# Side-chain substitutions in an antibody Fv against ribosomal protein eL38

A surface that mixes hydrocarbon with charge poses an awkward problem: a partner must cover the nonpolar groups without stripping polar ones of water and leaving them unpaired. The site studied here, on the eukaryotic large ribosomal subunit protein eL38, was of this kind, with helical leucines lying among basic residues and an aspartate on a nearby loop.

Target sequence: MNRIEEIKDFLLTARRKDAKSVKIKKNKNNVKFKVRCSKYLYTLVITDKEKAEKLKQSLPPGDLEEQKALVCSRLV

Starting Fv: VH: QVQLVQSGAEVKKPGSSVKVSCKASGGTFSRSYFHWVRQAPGQGLEWIGRIYPSKGSTNYNQKFKGRATITADKSTSTAYMELSSLRSEDTAVYYCARSAGFSPSELLYWGQGTLVTVSS VL: QIQLTQSPSSLSASVGDRVTITCSASSSYLFIYWYQQKPGKAPKAWIYYSDKLQSGVPSRFSGSGSGTDYTLTISSLQPEDFATYYCQQHYGNLYTFGGGTKVEIK

All structures and binding effects described here were computed, and none was measured. Antibody residues carry the prefix H: (heavy chain) or L: (light chain), target residues carry none, and numbering is sequential along each chain. Each design was made from, and compared with, the best so far, called the template.

## H:F102Y

H:F102, in CDR-H3, lay against A19, K20, S21 and V22 and shared a backbone hydrogen bond with A14. With tyrosine there, predicted binding was about the same, and the template stood. The hydroxyl added a hydrogen bond to the K20 backbone, which perhaps only repaid the cost of leaving water.

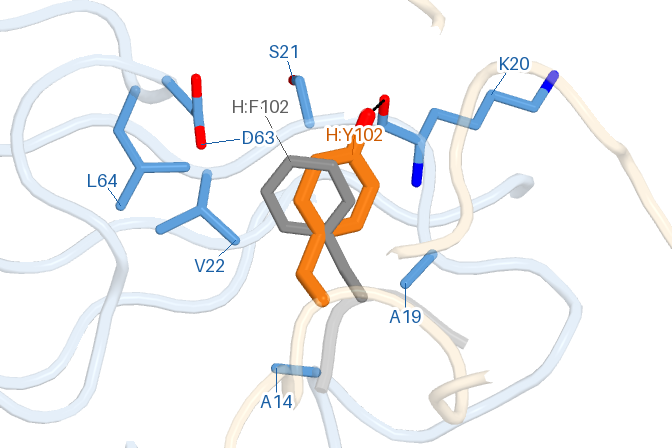
H:F102Y near A14, A19, K20, S21 and V22, with the old side chain gray, the new one orange and target residues blue. These views use one predicted model apiece and draw its polar contacts as dashes; the text goes by what most predictions agree on, which may be fewer bonds.

## L:Y48F

This substitution removed the hydroxyl from a framework tyrosine resting on R15. The design was predicted to bind more tightly and became the template. Phenylalanine contacted L12 as well as R15, suggesting that a plain ring suited the hydrocarbon parts of these residues better than a phenol.

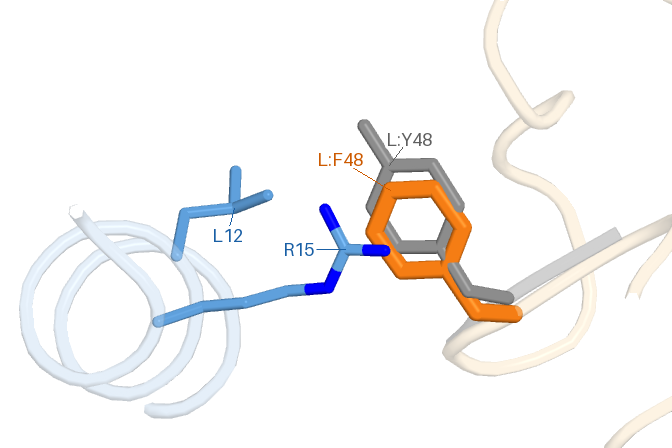
L:Y48F beside L12 and R15.

## H:S103Y

H:S103 of CDR-H3, which had no persistent target contact in the template, was enlarged to tyrosine. Predicted binding hardly moved, so serine stayed. The ring reached L11 and L59, but H:K55 left D63 and H:F102 lost its bond to A14, so gains and losses may have cancelled.

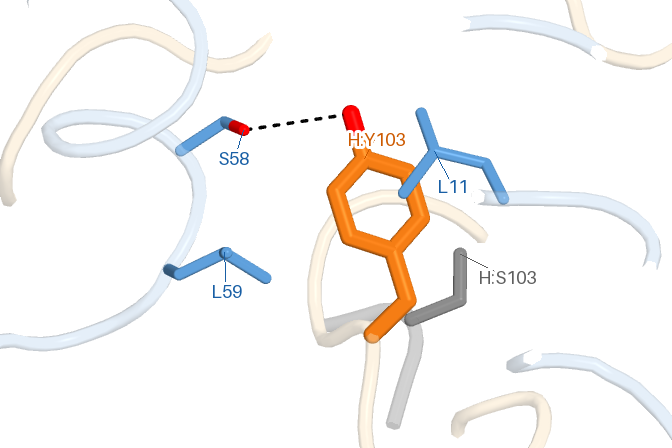
H:S103Y with L11, S58 and L59.

## L:L30H

Histidine replaced a CDR-L1 leucine that nestled against I7, K54 and L55. Predicted to bind more weakly, this design was set aside. Histidine only grazed I7, and the backbone bond from L:G92 to Q57 disappeared. The flat, polar imidazole was probably a poor match for a largely aliphatic patch.

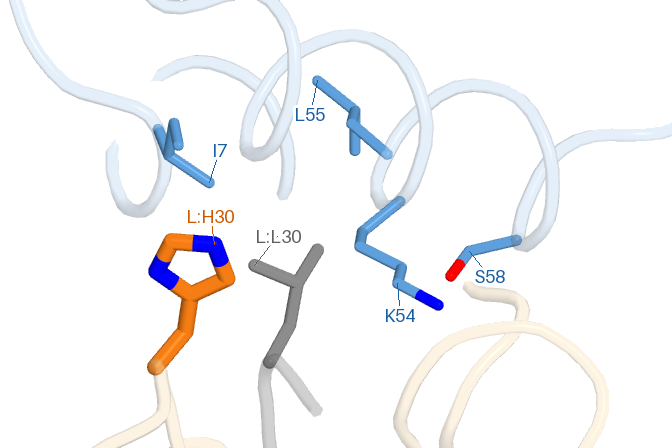
L:L30H among I7, K54, L55 and S58.

## L:D51Y

L:D51 in CDR-L2, the salt-bridge partner of K8, was changed to tyrosine. The design was predicted to bind about as tightly as the template and was not adopted. Tyrosine lay against K8, and contact with the lysine's methylene groups plausibly made up for the missing ion pair.

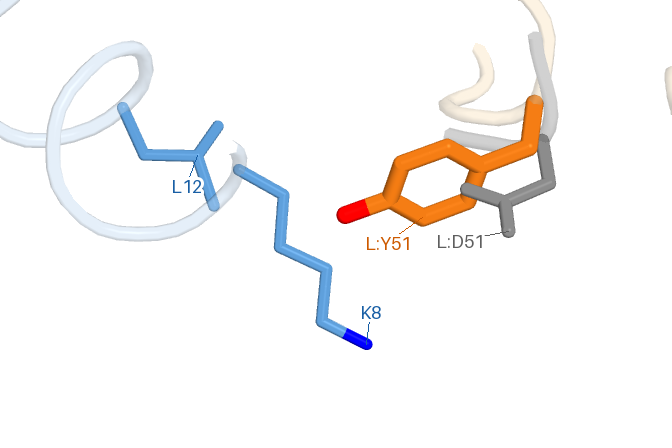
L:D51Y next to K8 and L12.

## L:Y49K

L:Y49 of CDR-L2 spanned K8, L11, L12 and R15 and hydrogen-bonded to the L11 backbone. With lysine in its place, the Fv was predicted to bind far more weakly, and tyrosine was retained. The variant could not be placed reliably on the target, so its contacts were unknown. Losing a broad ring and bringing positive charge near K8 and R15 were both likely penalties.

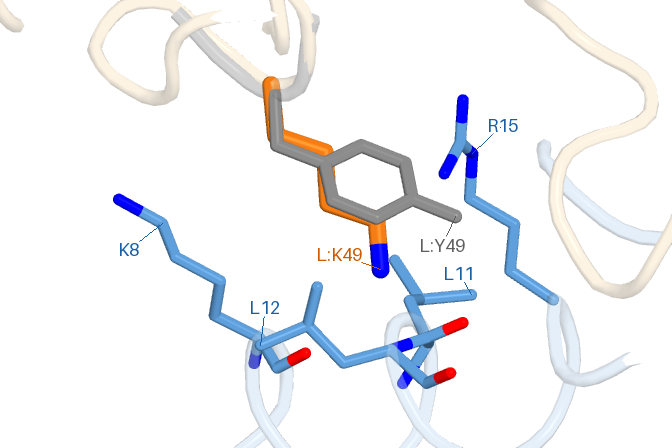
L:Y49K laid onto the template's pose, with K8, L11, L12 and R15.

## L:F48W

The framework phenylalanine touching L12 and R15 was exchanged for tryptophan. No clear change in binding was predicted, and phenylalanine remained. The indole met the same two residues while L:Y49 lost contact with L12, so the larger ring may simply have taken surface from its neighbour.

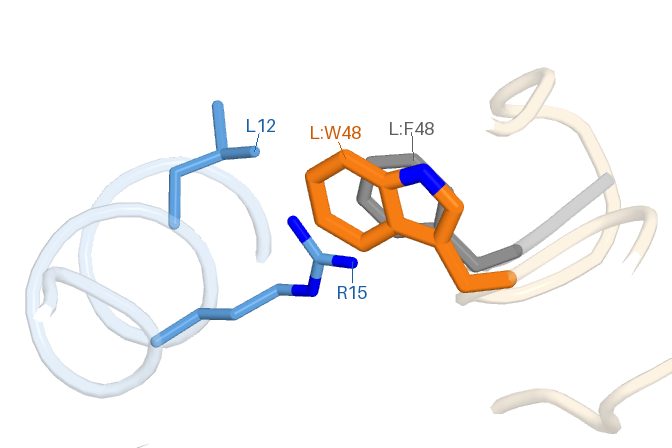
L:F48W beside L12 and R15.

## L:S28R

Arginine was placed at L:S28 in CDR-L1, whose backbone hydrogen-bonded to K54. Predicted affinity stayed level, leaving the template unchanged. Arginine made only glancing contact with K54, which suggested that the backbone bond was worth little in this template.

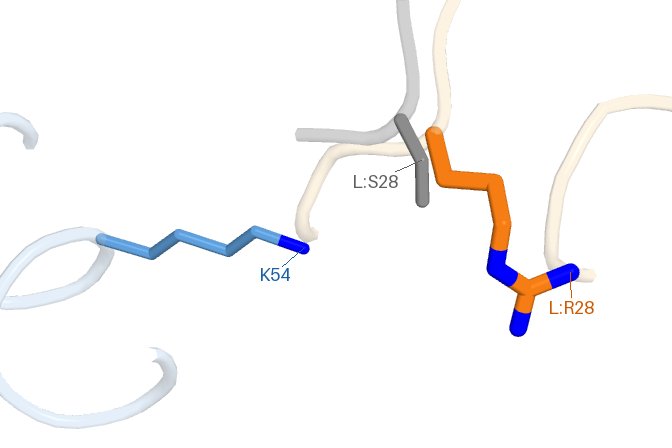
L:S28R near K54.

## L:Y91R

L:Y91 of CDR-L3, which leaned on K54 and Q57, became arginine. Tighter binding was predicted, and the substitution was carried forward. Arginine itself scarcely reached Q57, but L:Y29 now met K54 and hydrogen-bonded to its backbone, while H:R31 touched K20. The benefit may therefore have come indirectly, from the way other residues settled.

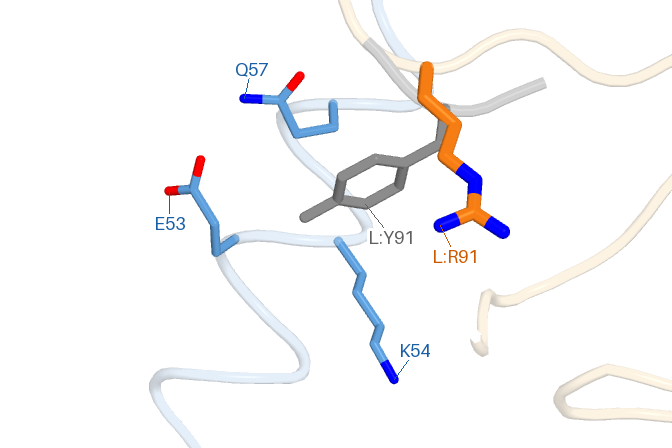
L:Y91R with E53, K54 and Q57.

## H:L108D

H:L108, a CDR-H3 residue that only brushed R15, was replaced by aspartate. This design was predicted to bind more tightly and took over as template.

The aspartate had no lasting target contact. Elsewhere, H:Y33 moved its hydrogen bond from D63 to the G62 backbone, and H:Y52 gained contact with G62 and a bond to D63. The H:R31 contact with K20 and the H:F102 bond to A14 were lost. Negative charge may have complemented the basic target at a distance, but no direct contact explained the gain.

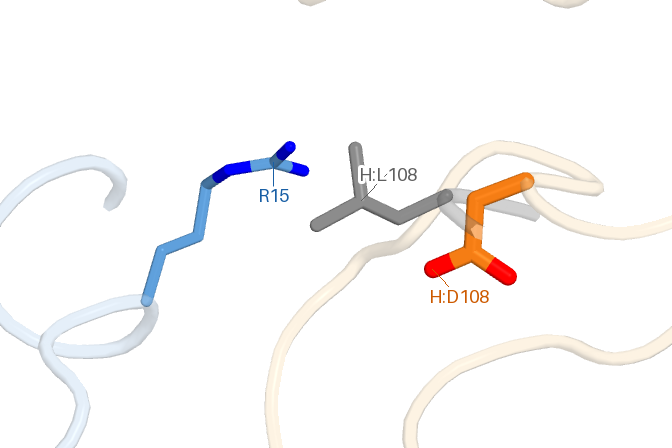
H:L108D shown with R15.

## H:P104A

Alanine replaced the CDR-H3 proline that sat against L11, S58 and L59. The predicted binding was far weaker, and proline was kept. Alanine lay against R15 instead, and H:F102 left A19 and met D63. Such rearrangement suggested that the proline ring both covered nonpolar surface and held the loop in shape.

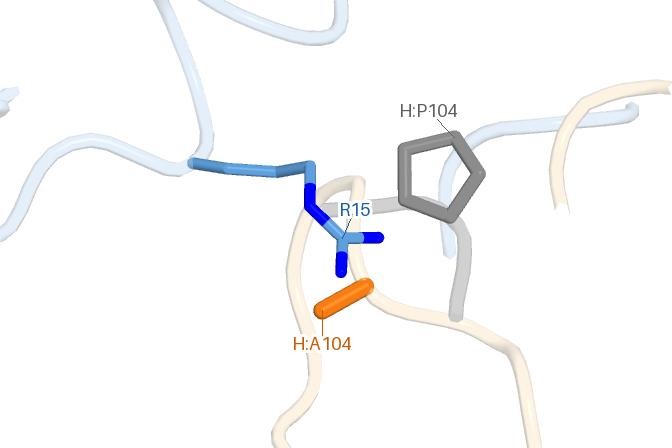
H:P104A near R15, with the template laid onto the variant's pose.

## L:R91Y

L:R91, in marginal contact with Q57, was returned to tyrosine. The reversion was predicted to bind more weakly, so arginine stayed. Tyrosine regained K54 and Q57, but H:Y33, H:Y52 and H:K55 lost contacts with G62. A closer local fit apparently came at the expense of the heavy chain's hold on the target loop.

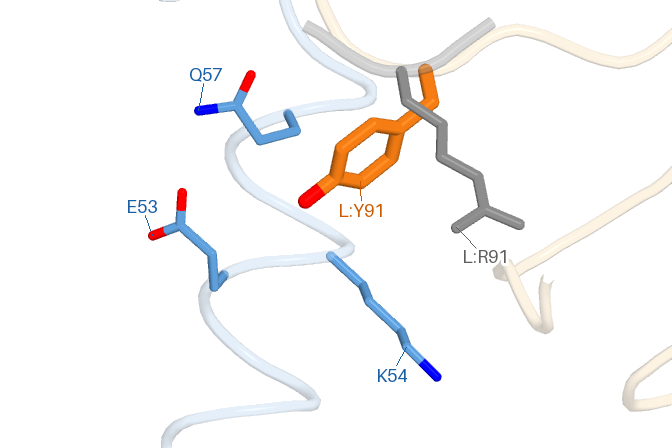
L:R91Y with E53, K54 and Q57.

## L:F48Y

The hydroxyl was restored to L:F48, which in this template contacted only R15. The resulting Fv was predicted to bind far more weakly and was dropped. Tyrosine also rested on R15, so the contacts did not explain the loss. Since phenylalanine and tryptophan had fared alike, the cost of burying a hydroxyl seemed a likelier cause than size.

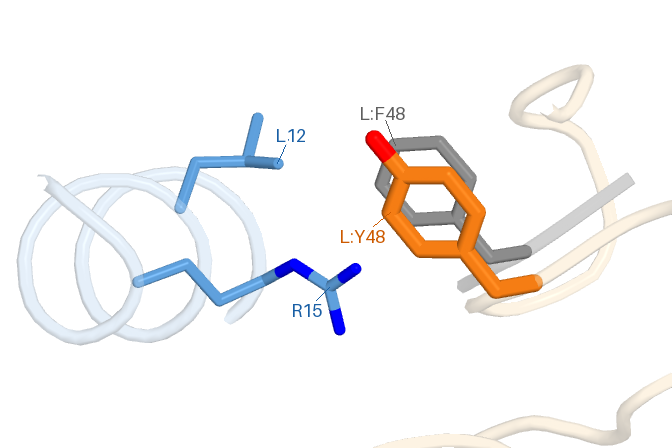
L:F48Y beside L12 and R15.

## H:S103P

H:S103, by now in contact with A14, was changed to proline. Much weaker binding was predicted, and the template kept serine. Proline touched L11, A14 and R15, but the Fv shifted on the target, breaking hydrogen bonds from H:Y33 to G62 and H:Y52 to D63. Bulky tyrosine had been tolerated here, which pointed to proline's constrained backbone or missing amide hydrogen.

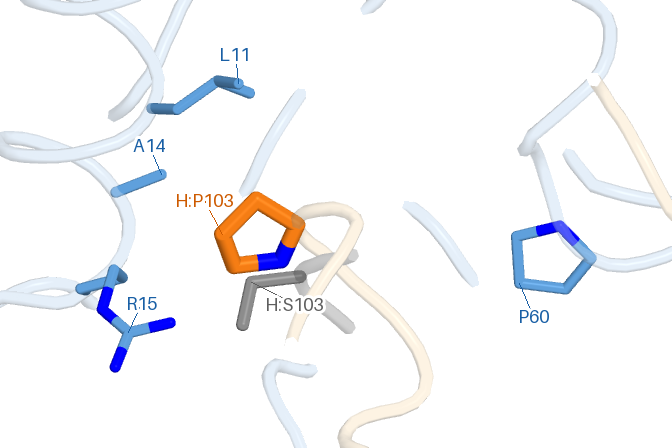
H:S103P among L11, A14, R15 and P60.

## H:S105A

This substitution took the hydroxyl from H:S105, a CDR-H3 residue at the fringe of R15. The design was predicted to bind more weakly and was not kept. Alanine touched R15 just as lightly, leaving the loss unexplained by target contacts; the hydroxyl may have helped organize the loop.

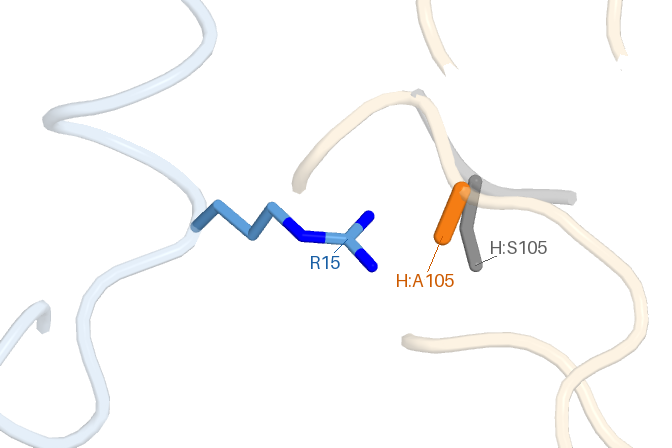
H:S105A near R15.

## L:S28Q

L:S28, hydrogen-bonded to K54, was lengthened to glutamine. Binding was predicted to weaken, and serine remained. Glutamine only skimmed K54, although L:L30 gained contact with I7. The lost bond may have mattered in this template, but arginine's neutral result in an earlier one made that explanation tentative.

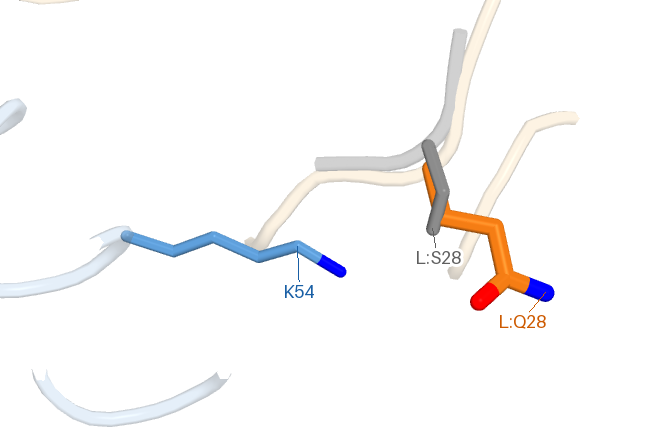
L:S28Q near K54.

## The Fv with L:Y48F, L:Y91R and H:L108D

The best design carried these three substitutions and was predicted to bind far more tightly than the starting Fv. Its interface was modelled with moderate confidence.

Final Fv: VH: QVQLVQSGAEVKKPGSSVKVSCKASGGTFSRSYFHWVRQAPGQGLEWIGRIYPSKGSTNYNQKFKGRATITADKSTSTAYMELSSLRSEDTAVYYCARSAGFSPSELDYWGQGTLVTVSS VL: QIQLTQSPSSLSASVGDRVTITCSASSSYLFIYWYQQKPGKAPKAWIFYSDKLQSGVPSRFSGSGSGTDYTLTISSLQPEDFATYYCQQHRGNLYTFGGGTKVEIK

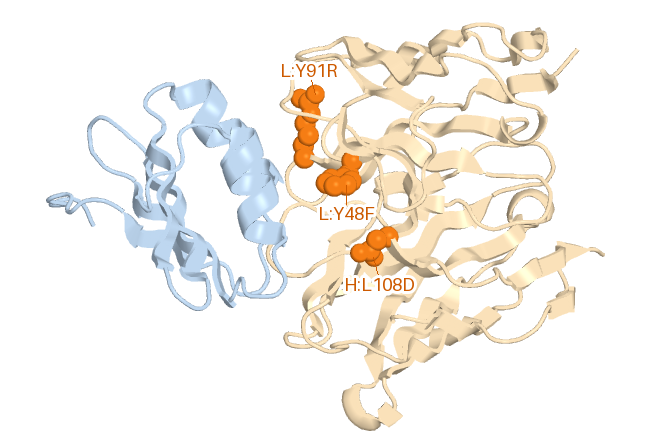
The whole final complex, with the target pale blue, the Fv pale orange and the side chains of L:F48, L:R91 and H:D108 as orange spheres.

## What the site asked of a binder

Along the helix bearing K8, L11, L12 and R15, the predictions favored aromatic cover flanked by acidic partners. They preferred tyrosine to lysine at L:49, and phenylalanine to tyrosine at L:48, where tryptophan also served. H:E106, never varied, paired with R15, and L:D51 paired with K8, although tyrosine did about as well there. Against K54 and L55, aliphatic leucine was favored over histidine at L:30.

In CDR-H3, the favored pattern was an aromatic ring at H:102, proline at H:104 and serine at H:105, with proline to be avoided at H:103. H:Y33, H:Y52 and H:K55 held the loop around G62 and D63 through hydrogen bonds and a salt bridge.

At the margins, the predictions preferred serine to glutamine at L:28, arginine to tyrosine at L:91 and aspartate to leucine at H:108, although the last two made little or no direct contact. Extra bulk or an extra hydrogen bond did not by itself improve predicted binding. The changes most to be avoided were those that disturbed CDR-H3 or added a hydroxyl or positive charge where the light chain covered L12 and R15.